# Designing a minibinder against Acuticoccus ureidoglycolate lyase

The target is ureidoglycolate lyase from Acuticoccus, possibly a single domain of it: MTGQDLVAVWATPDSFAPYGALVPVPQDGARVPLPETFPGERTAGEPRLAMNAIAPAAGAVPLMLERHPYSVQMFVPLGEEPLLAVVASPDLDRPGRGDLRAFKIPARHAVVYRAGTWHLGMAALTGPTAFAVFIRRMADGRDTEFFDLQGVAEIVV

The starting binder is: MTKEEGLEILRKIINDEIEDVEEGKKELVKVILKELPEEFELLKASNYFPIDADEENSDIGGMGFDEDSSDAEIKKFLKFLARYLLRKLKEQ

This is the structural model for those sequences.
Amino acid sequence: MTGQDLVAVWATPDSFAPYGALVPVPQDGARVPLPETFPGERTAGEPRLAMNAIAPAAGAVPLMLERHPYSVQMFVPLGEEPLLAVVASPDLDRPGRGDLRAFKIPARHAVVYRAGTWHLGMAALTGPTAFAVFIRRMADGRDTEFFDLQGVAEIVV
Amino acid sequence: MTKEEGLEILRKIINDEIEDVEEGKKELVKVILKELPEEFELLKASNYFPIDADEENSDIGGMGFDEDSSDAEIKKFLKFLARYLLRKLKEQ
């Protein structure tokens, strides 16, 4: 491999806070709202809900980042497999490799990215799974930005 | 398809010379499959294409793309991916 490794660590609410929120799936009849905004954000666009089936990343992954400056993006697990997130701070316009953080998302936790959080595609940790994804979309495409770090990384889990 | 033909297709996508987003998707996949087959496998393994994608089933996967995505959003991704592939093809 010519790329550099990213070492994934288990996320906690505190460690993930710069990038978004982790919300445990409720138990025992409890109900929990998911945040549609974080303080200071201006959200726009029309609500969209979809489901994704995903697999663990195999081998090195290309470091092609995406972000949504005008919306949070929510991932609600539909299975029991932990997720794998690779992110960089929404405060950065041009993240470098050293800004990337890889997180193992505890099973049965929803993930909510802050508007503008840079990310790779959400992956499964060790086996195939699915999640529901919520985002607001803007018809003119301005709520999606891409950035190519021009390289690959192996994610060490 | 030749390497030069592939490069020209990618340049057209980058420069908005292919107006139909579905045509753009198909042309981009032709370039990947013919000139960068290892890269295609990498992108499938990274969830940028469906795991069962092939010459006949070439829907582009990625964050937020489905049948409800706008043409503007899809074109933005196609141009991004075309720039990535152009770089990879020139590195060969």
């Amino acid at each position: 491999m010519t790329g550099q490794d990213l070492v994934a660590v288990w996320a906690t609410p505190d460690s993930f806070a710069p990038y978004g929120a982790l919300v445990p799936v409720p138990q025992d009849g409890a109900r929990v709202p998911l945040p549609e905004t974080f303080p200071g954000e201006r959200t726009a666009g029309e609500p969209r809900l979809a489901m994704n089936a995903i697999a663990p990343a195999a081998g090195a992954v290309p470091l092609m980042l995406e972000r949504h400056p005008y919306s949070v993006q929510m991932f609600v697990p539909l299975g029991e497999e932990p997720l794998l997130a690779v992110v960089a701070s929404p405060d950065l316009d041009r993240p470098g490799r050293g800004d990337l953080r890889a997180f193992k998302i505890p099973a049965r936790h929803a993930v909510v990215y802050r508007a503008g959080t840079w990310h790779l595609g959400m992956a499964a940790l060790t086996g195939p799974t699915a999640f529901a994804v919520f985002i607001r979309r803007m018809a003119d495409g301005r709520d999606t930005e891409f950035f190519d770090l021009q390289g690959v990384a192996e994610i060490v889990v | 398809m030749t390497k030069e033909e592939g490069l020209e297709i990618l340049r057209k996508i980058i420069n908005d010379e292919i107006e139909d987003v579905e045509e753009g998707k198909k042309e981009l996949v032709k370039v990947i499959l013919k000139e960068l087959p290892e890269e295609f496998e990498l992108l499938k393994a990274s969830n940028y294409f469906p795991i069962d994608a092939d010459e006949e089933n070439s829907d582009i996967g990625g964050m937020g793309f489905d049948e409800d995505s706008s043409d503007a959003e899809i074109k933005k991704f196609l141009k991004f991916l075309a720039r990535y592939l152009l770089r990879k093809l020139k590195e060969q």

Every structure here is computed, and every gain or loss of binding is a prediction rather than a measurement.

## Helix 4 near target D148

The thing to know about the first candidate, Y84R, is that it is predicted to strengthen the interaction. The tyrosine, in binder helix 4, lies against target P62 and M64. Arginine gives up P62, keeps M64 and forms a salt bridge with target D148, while binder L43 also reaches M64. Arginine probably suits this spot because its long stem can cover methionine while its charged tip meets aspartate. This becomes the working design.

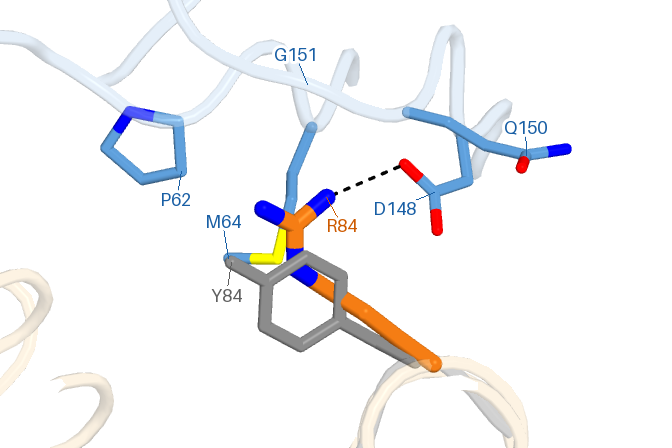
Y84R near target P62, M64 and D148, with the old side chain gray, the new one orange and target residues blue. Dashes in these pictures mark polar contacts in a single prediction; some don't hold up in repeat predictions, and the text doesn't count them.

## The binder's loop and helix 3

Taken on its own, F65Q appears binding-neutral in the model. This loop phenylalanine only grazes target R137 and F146, and glutamine finds no lasting partner, so the ring seems to contribute little. Elsewhere, binder A45 meets target A58 and binder L43 leaves M64. The edit is not kept.

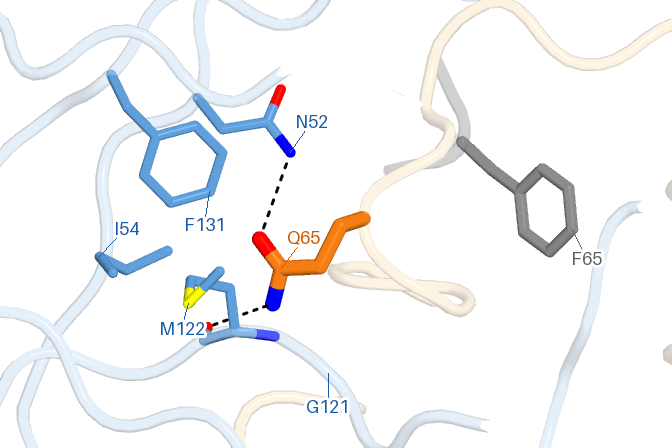
F65Q with the old binder overlaid on the new pose, near target N52, I54, G121, M122 and F131.

Carrying M63R, the binder is predicted to be no different from the working design. The loop methionine skims target E66, whereas arginine settles against target G121 without pairing with that glutamate. Binder D66 gains a salt bridge to target R137, but with no net benefit, M63 stays.

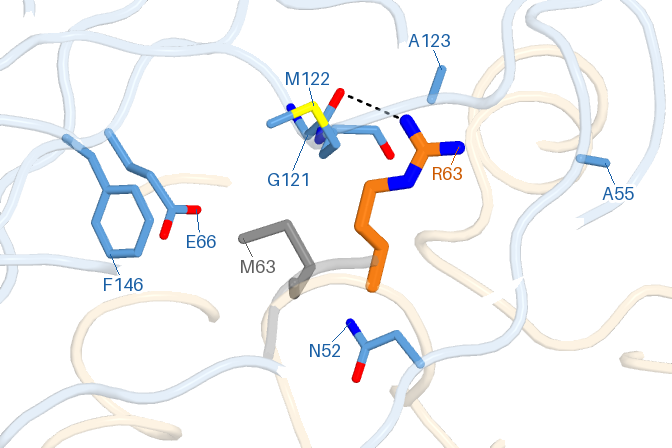
M63R among target residues including E66, G121, M122 and F146.

Combining L42A and A45I in helix 3 is predicted to weaken the interaction greatly. Binder L42 rests on target P62, which alanine hardly reaches. Binder A45 brushes target P56, A57 and A58, but isoleucine holds none of them. The pose shifts: binder S46 and Y48 lose their packing, and binder E73 comes close to the like-charged target E66. Lost hydrophobic cover or added bulk could be responsible, and both edits are dropped.

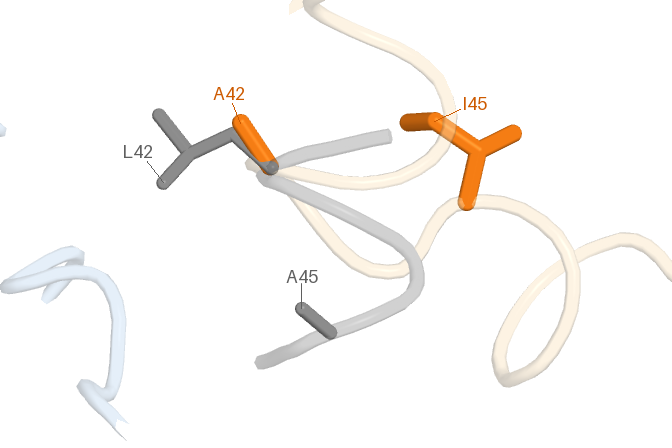
L42A and A45I with the old binder overlaid on the new pose and no target residue close enough to draw.

By itself, F65M looks neutral for predicted binding. Methionine retains the faint touch on target R137 and loses the one on F146. As with glutamine, the ring seems dispensable, and the working design is unchanged.

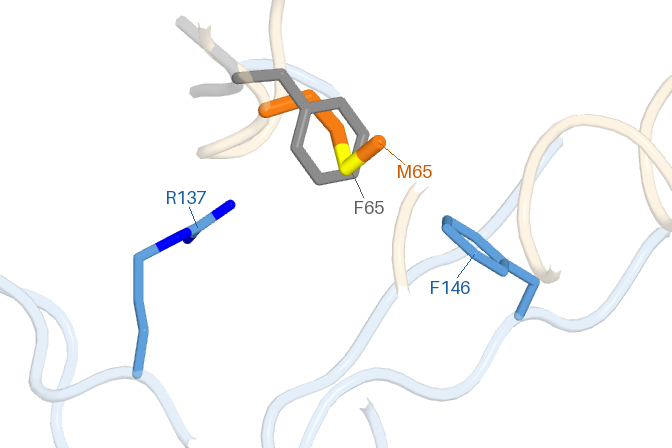
F65M beside target R137 and F146.

With G62T, the binder is expected to hold about as well as before. The loop glycine is only marginally in touch with target N52, and threonine engages nothing consistently, so there seems little to gain or lose. It is not adopted.

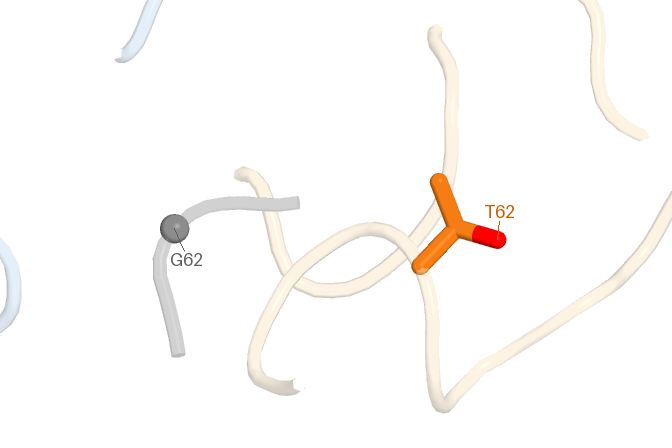
G62T with the old binder overlaid on the new pose and no target residue within drawing range.

## Contacts around target F146 and Q150

Pairing G62Y with K76T leaves the modelled interaction about where it was. The loop tyrosine gains contact with target E66 and F146. In helix 4, threonine keeps the lysine's contact with F146 but loses its hydrogen bonds to the backbone of target G141 and T144. A gain may be offsetting a loss, though the pair cannot show that. Neither is kept.

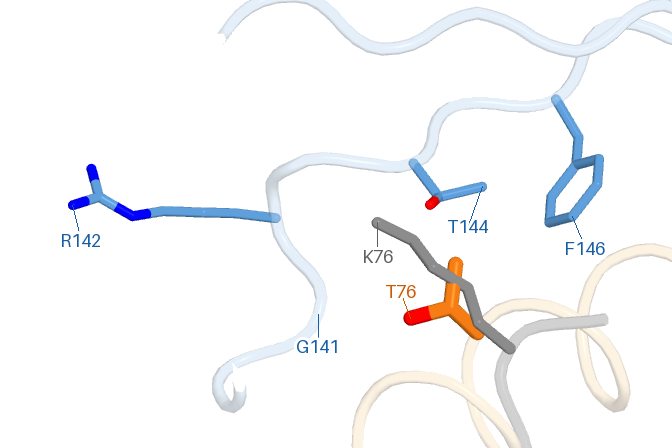
K76T beside target G141, R142, T144 and F146.

Taken together, S69T and R87K appear binding-neutral in the prediction. Loop position 69 grazes target R137 either way. In helix 4, lysine still lies against target Q150 but lacks the arginine's salt bridge to D148. New bridges from binder D66 and D68 to target R48 may compensate. The working design stays as it is.

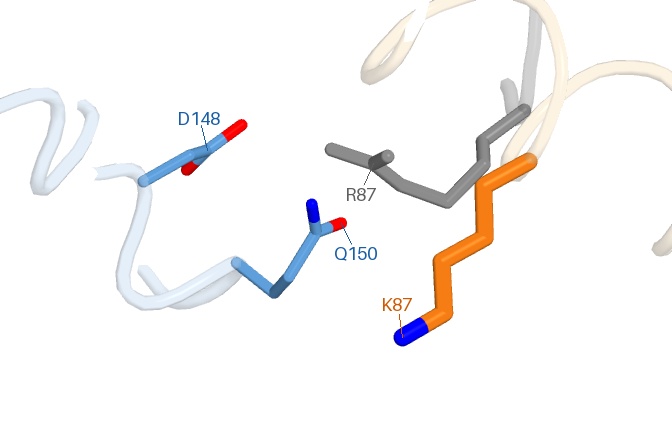
R87K next to target D148 and Q150.

## Helix 3 near target P62

Carrying S46N and F65V, the binder is predicted to be stronger than the working design. Serine in helix 3 simply touches target P62. Asparagine covers both V61 and P62, and its longer amide side chain hydrogen-bonds to the backbone of target A60. Valine in the loop drops the ring's faint contacts. Binder L43 also gains P62, and binder D66 bridges to target R137.

The new hydrogen bond is an appealing explanation, especially as other edits at 65 were neutral, but neither edit is tested alone. Both join Y84R in the working design.

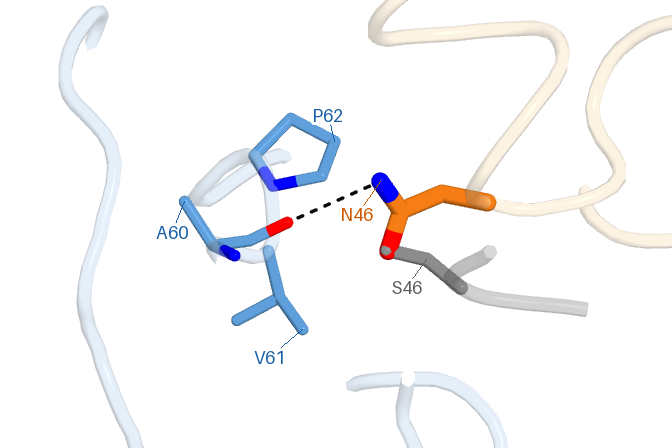
S46N alongside target A60, V61 and P62.

## The target's R137 to F146 stretch

The thing to know about K76W is that it sharply weakens the predicted interaction. The binder's lysine hydrogen-bonds to the backbone of target G141 and T144 while lying against F146, and tryptophan sustains none of this. A bulky, rigid ring is probably a poor fit where a flexible amine reaches backbone oxygens. Threonine, tolerated earlier alongside G62Y, at least kept F146. K76 stays.

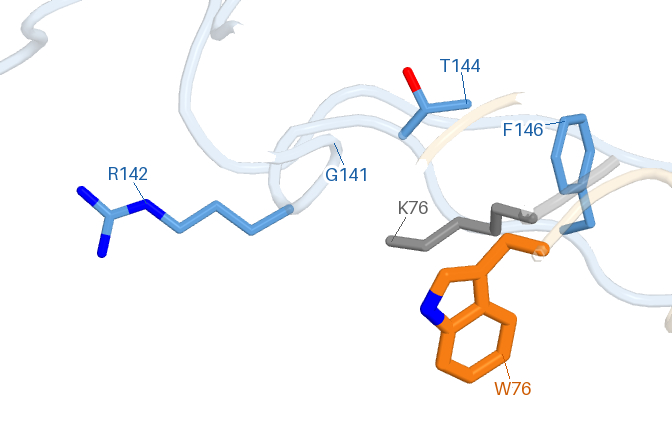
K76W near target G141, R142, T144 and F146.

As a pair, A72S and K76E appear to disfavor binding in the model. Binder position 72, also in helix 4, touches target D140 with either side chain. Glutamate cannot donate the lysine's hydrogen bonds and only skims F146, and the bridge from binder D66 to target R137 disappears. That makes K76E the likelier cause, though it is not isolated. Both are discarded.

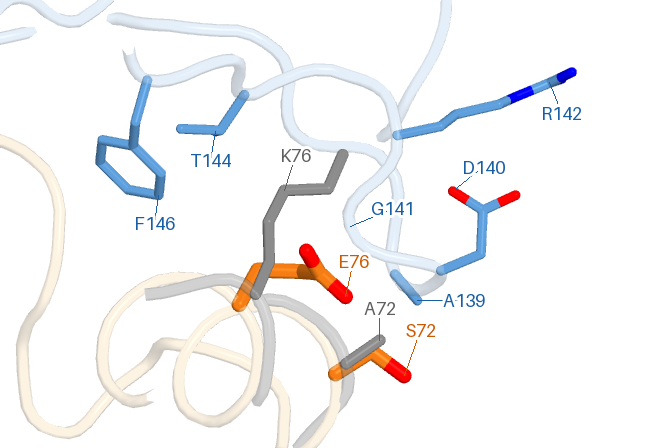
A72S and K76E beside target A139, D140, G141, R142, T144 and F146.

With R11K and E73D, predicted binding is essentially unchanged. Binder position 11, in helix 1, has no stable contact before or after. In helix 4, the shorter aspartate trades glutamate's salt bridge to target R137 for a hydrogen bond to T144, and binder K76 slips off F146. The trade seems roughly even, and neither edit carries forward.

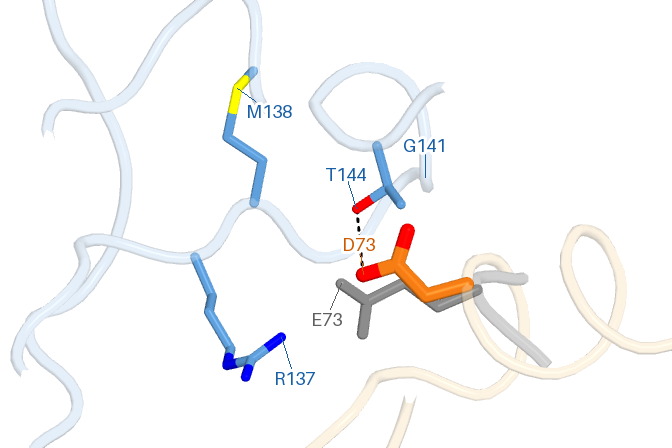
E73D near target R137, M138, G141 and T144.

## The loop at binder position 58

S58E is predicted to leave the interaction alone. Neither serine nor glutamate engages the target consistently, so the added charge presumably has nothing to act on. The serine is retained.

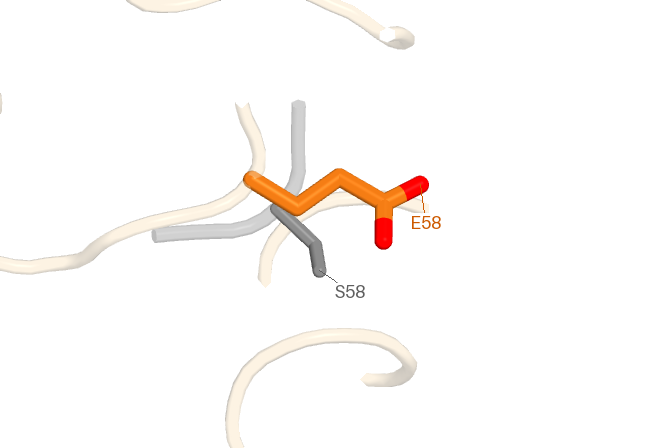
S58E, with no target residue near enough to be shown.

## The surface around target M64

Taken together, F80Y and K88R in helix 4 appear to disfavor computed binding. Tyrosine keeps phenylalanine's contacts with target M64, F146, F147 and D148, and adds a hydrogen bond to the backbone of target L65. Arginine turns lysine's glancing contact with target Q150 into hydrogen bonds to its backbone and side chain. These contacts do not explain the loss. Burying a hydroxyl may carry a cost, but either edit could be responsible, and neither is kept.

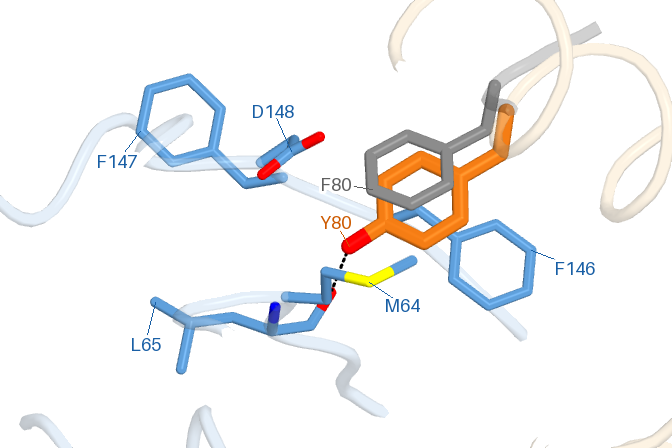
F80Y among target M64, L65, F146, F147 and D148.

Carrying L43E and S69I, the binder is predicted to be far weaker than the working design. Binder L43, in helix 3, covers target P62 and M64, while S69 in the loop skims R137. After the edits, the model cannot place the binder reliably, so there are no new contacts to read. A charge against that nonpolar patch is a plausible cause, although the isoleucine may contribute. Both are dropped.

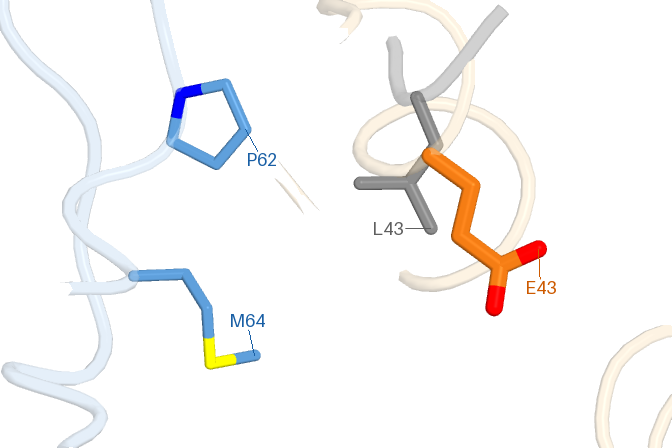
L43E beside target P62 and M64.

F80L leaves the predicted interaction much as it is. Leucine still meets target M64, F146 and D148 but not F147, and neighboring contacts rearrange, with binder L42 moving from target P62 to A60. Hydrophobic bulk seems to matter more here than an aromatic ring. F80 remains.

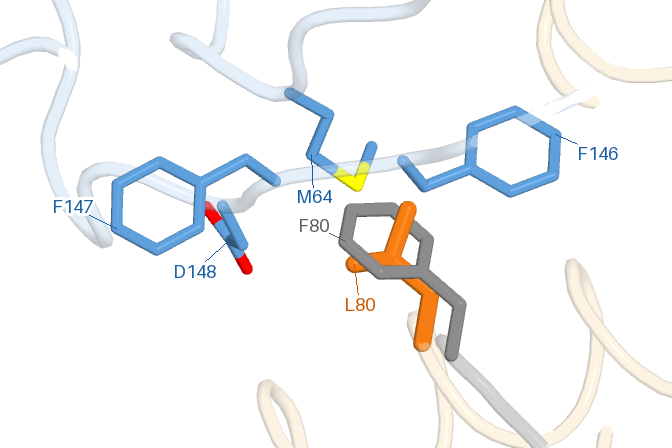
F80L among target M64, F146, F147 and D148.

## What this target wants

The best design carries Y84R, S46N and F65V. It is predicted to bind far better than the starting binder, with a confidently modelled interface.

Its sequence is: MTKEEGLEILRKIINDEIEDVEEGKKELVKVILKELPEEFELLKANNYFPIDADEENSDIGGMGVDEDSSDAEIKKFLKFLARRLLRKLKEQ

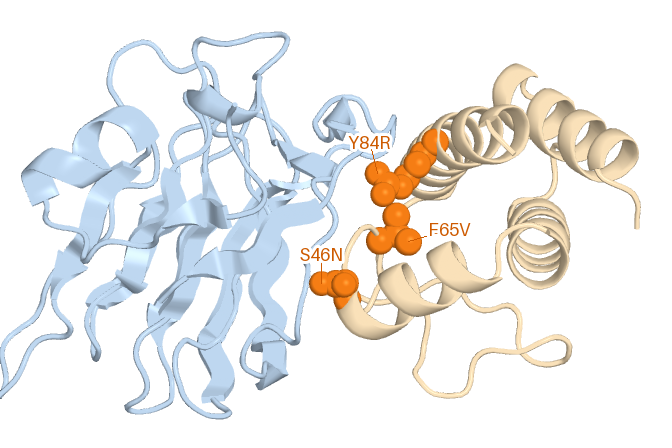
The final complex, with the target pale blue, the binder pale orange and side chains that differ from the start as orange spheres.

The predictions favor nonpolar cover over target P62, M64 and F146, supplied by binder L42, L43, Y48, F77 and F80. Leucine also serves at 80.

Around that core, they favor polar side chains that reach specific partners. Binder R84 pairs with target D148, the only gain traced to a single edit, and R87 joins it there. Binder N46 reaches the target backbone at A60, and K76 does so at G141 and T144. Binder D66 and E73 pair with target R137. Binder positions 11, 58, 62, 63 and 65 accept the substitutions tried.

The clearest thing to avoid is tryptophan at 76. On the evidence of paired edits, the predictions also discourage an acid at 43 or 76, and shrinking 42 while enlarging 45. Extra hydrogen bonds are no guarantee either, since F80Y with K88R adds them and still lowers predicted binding.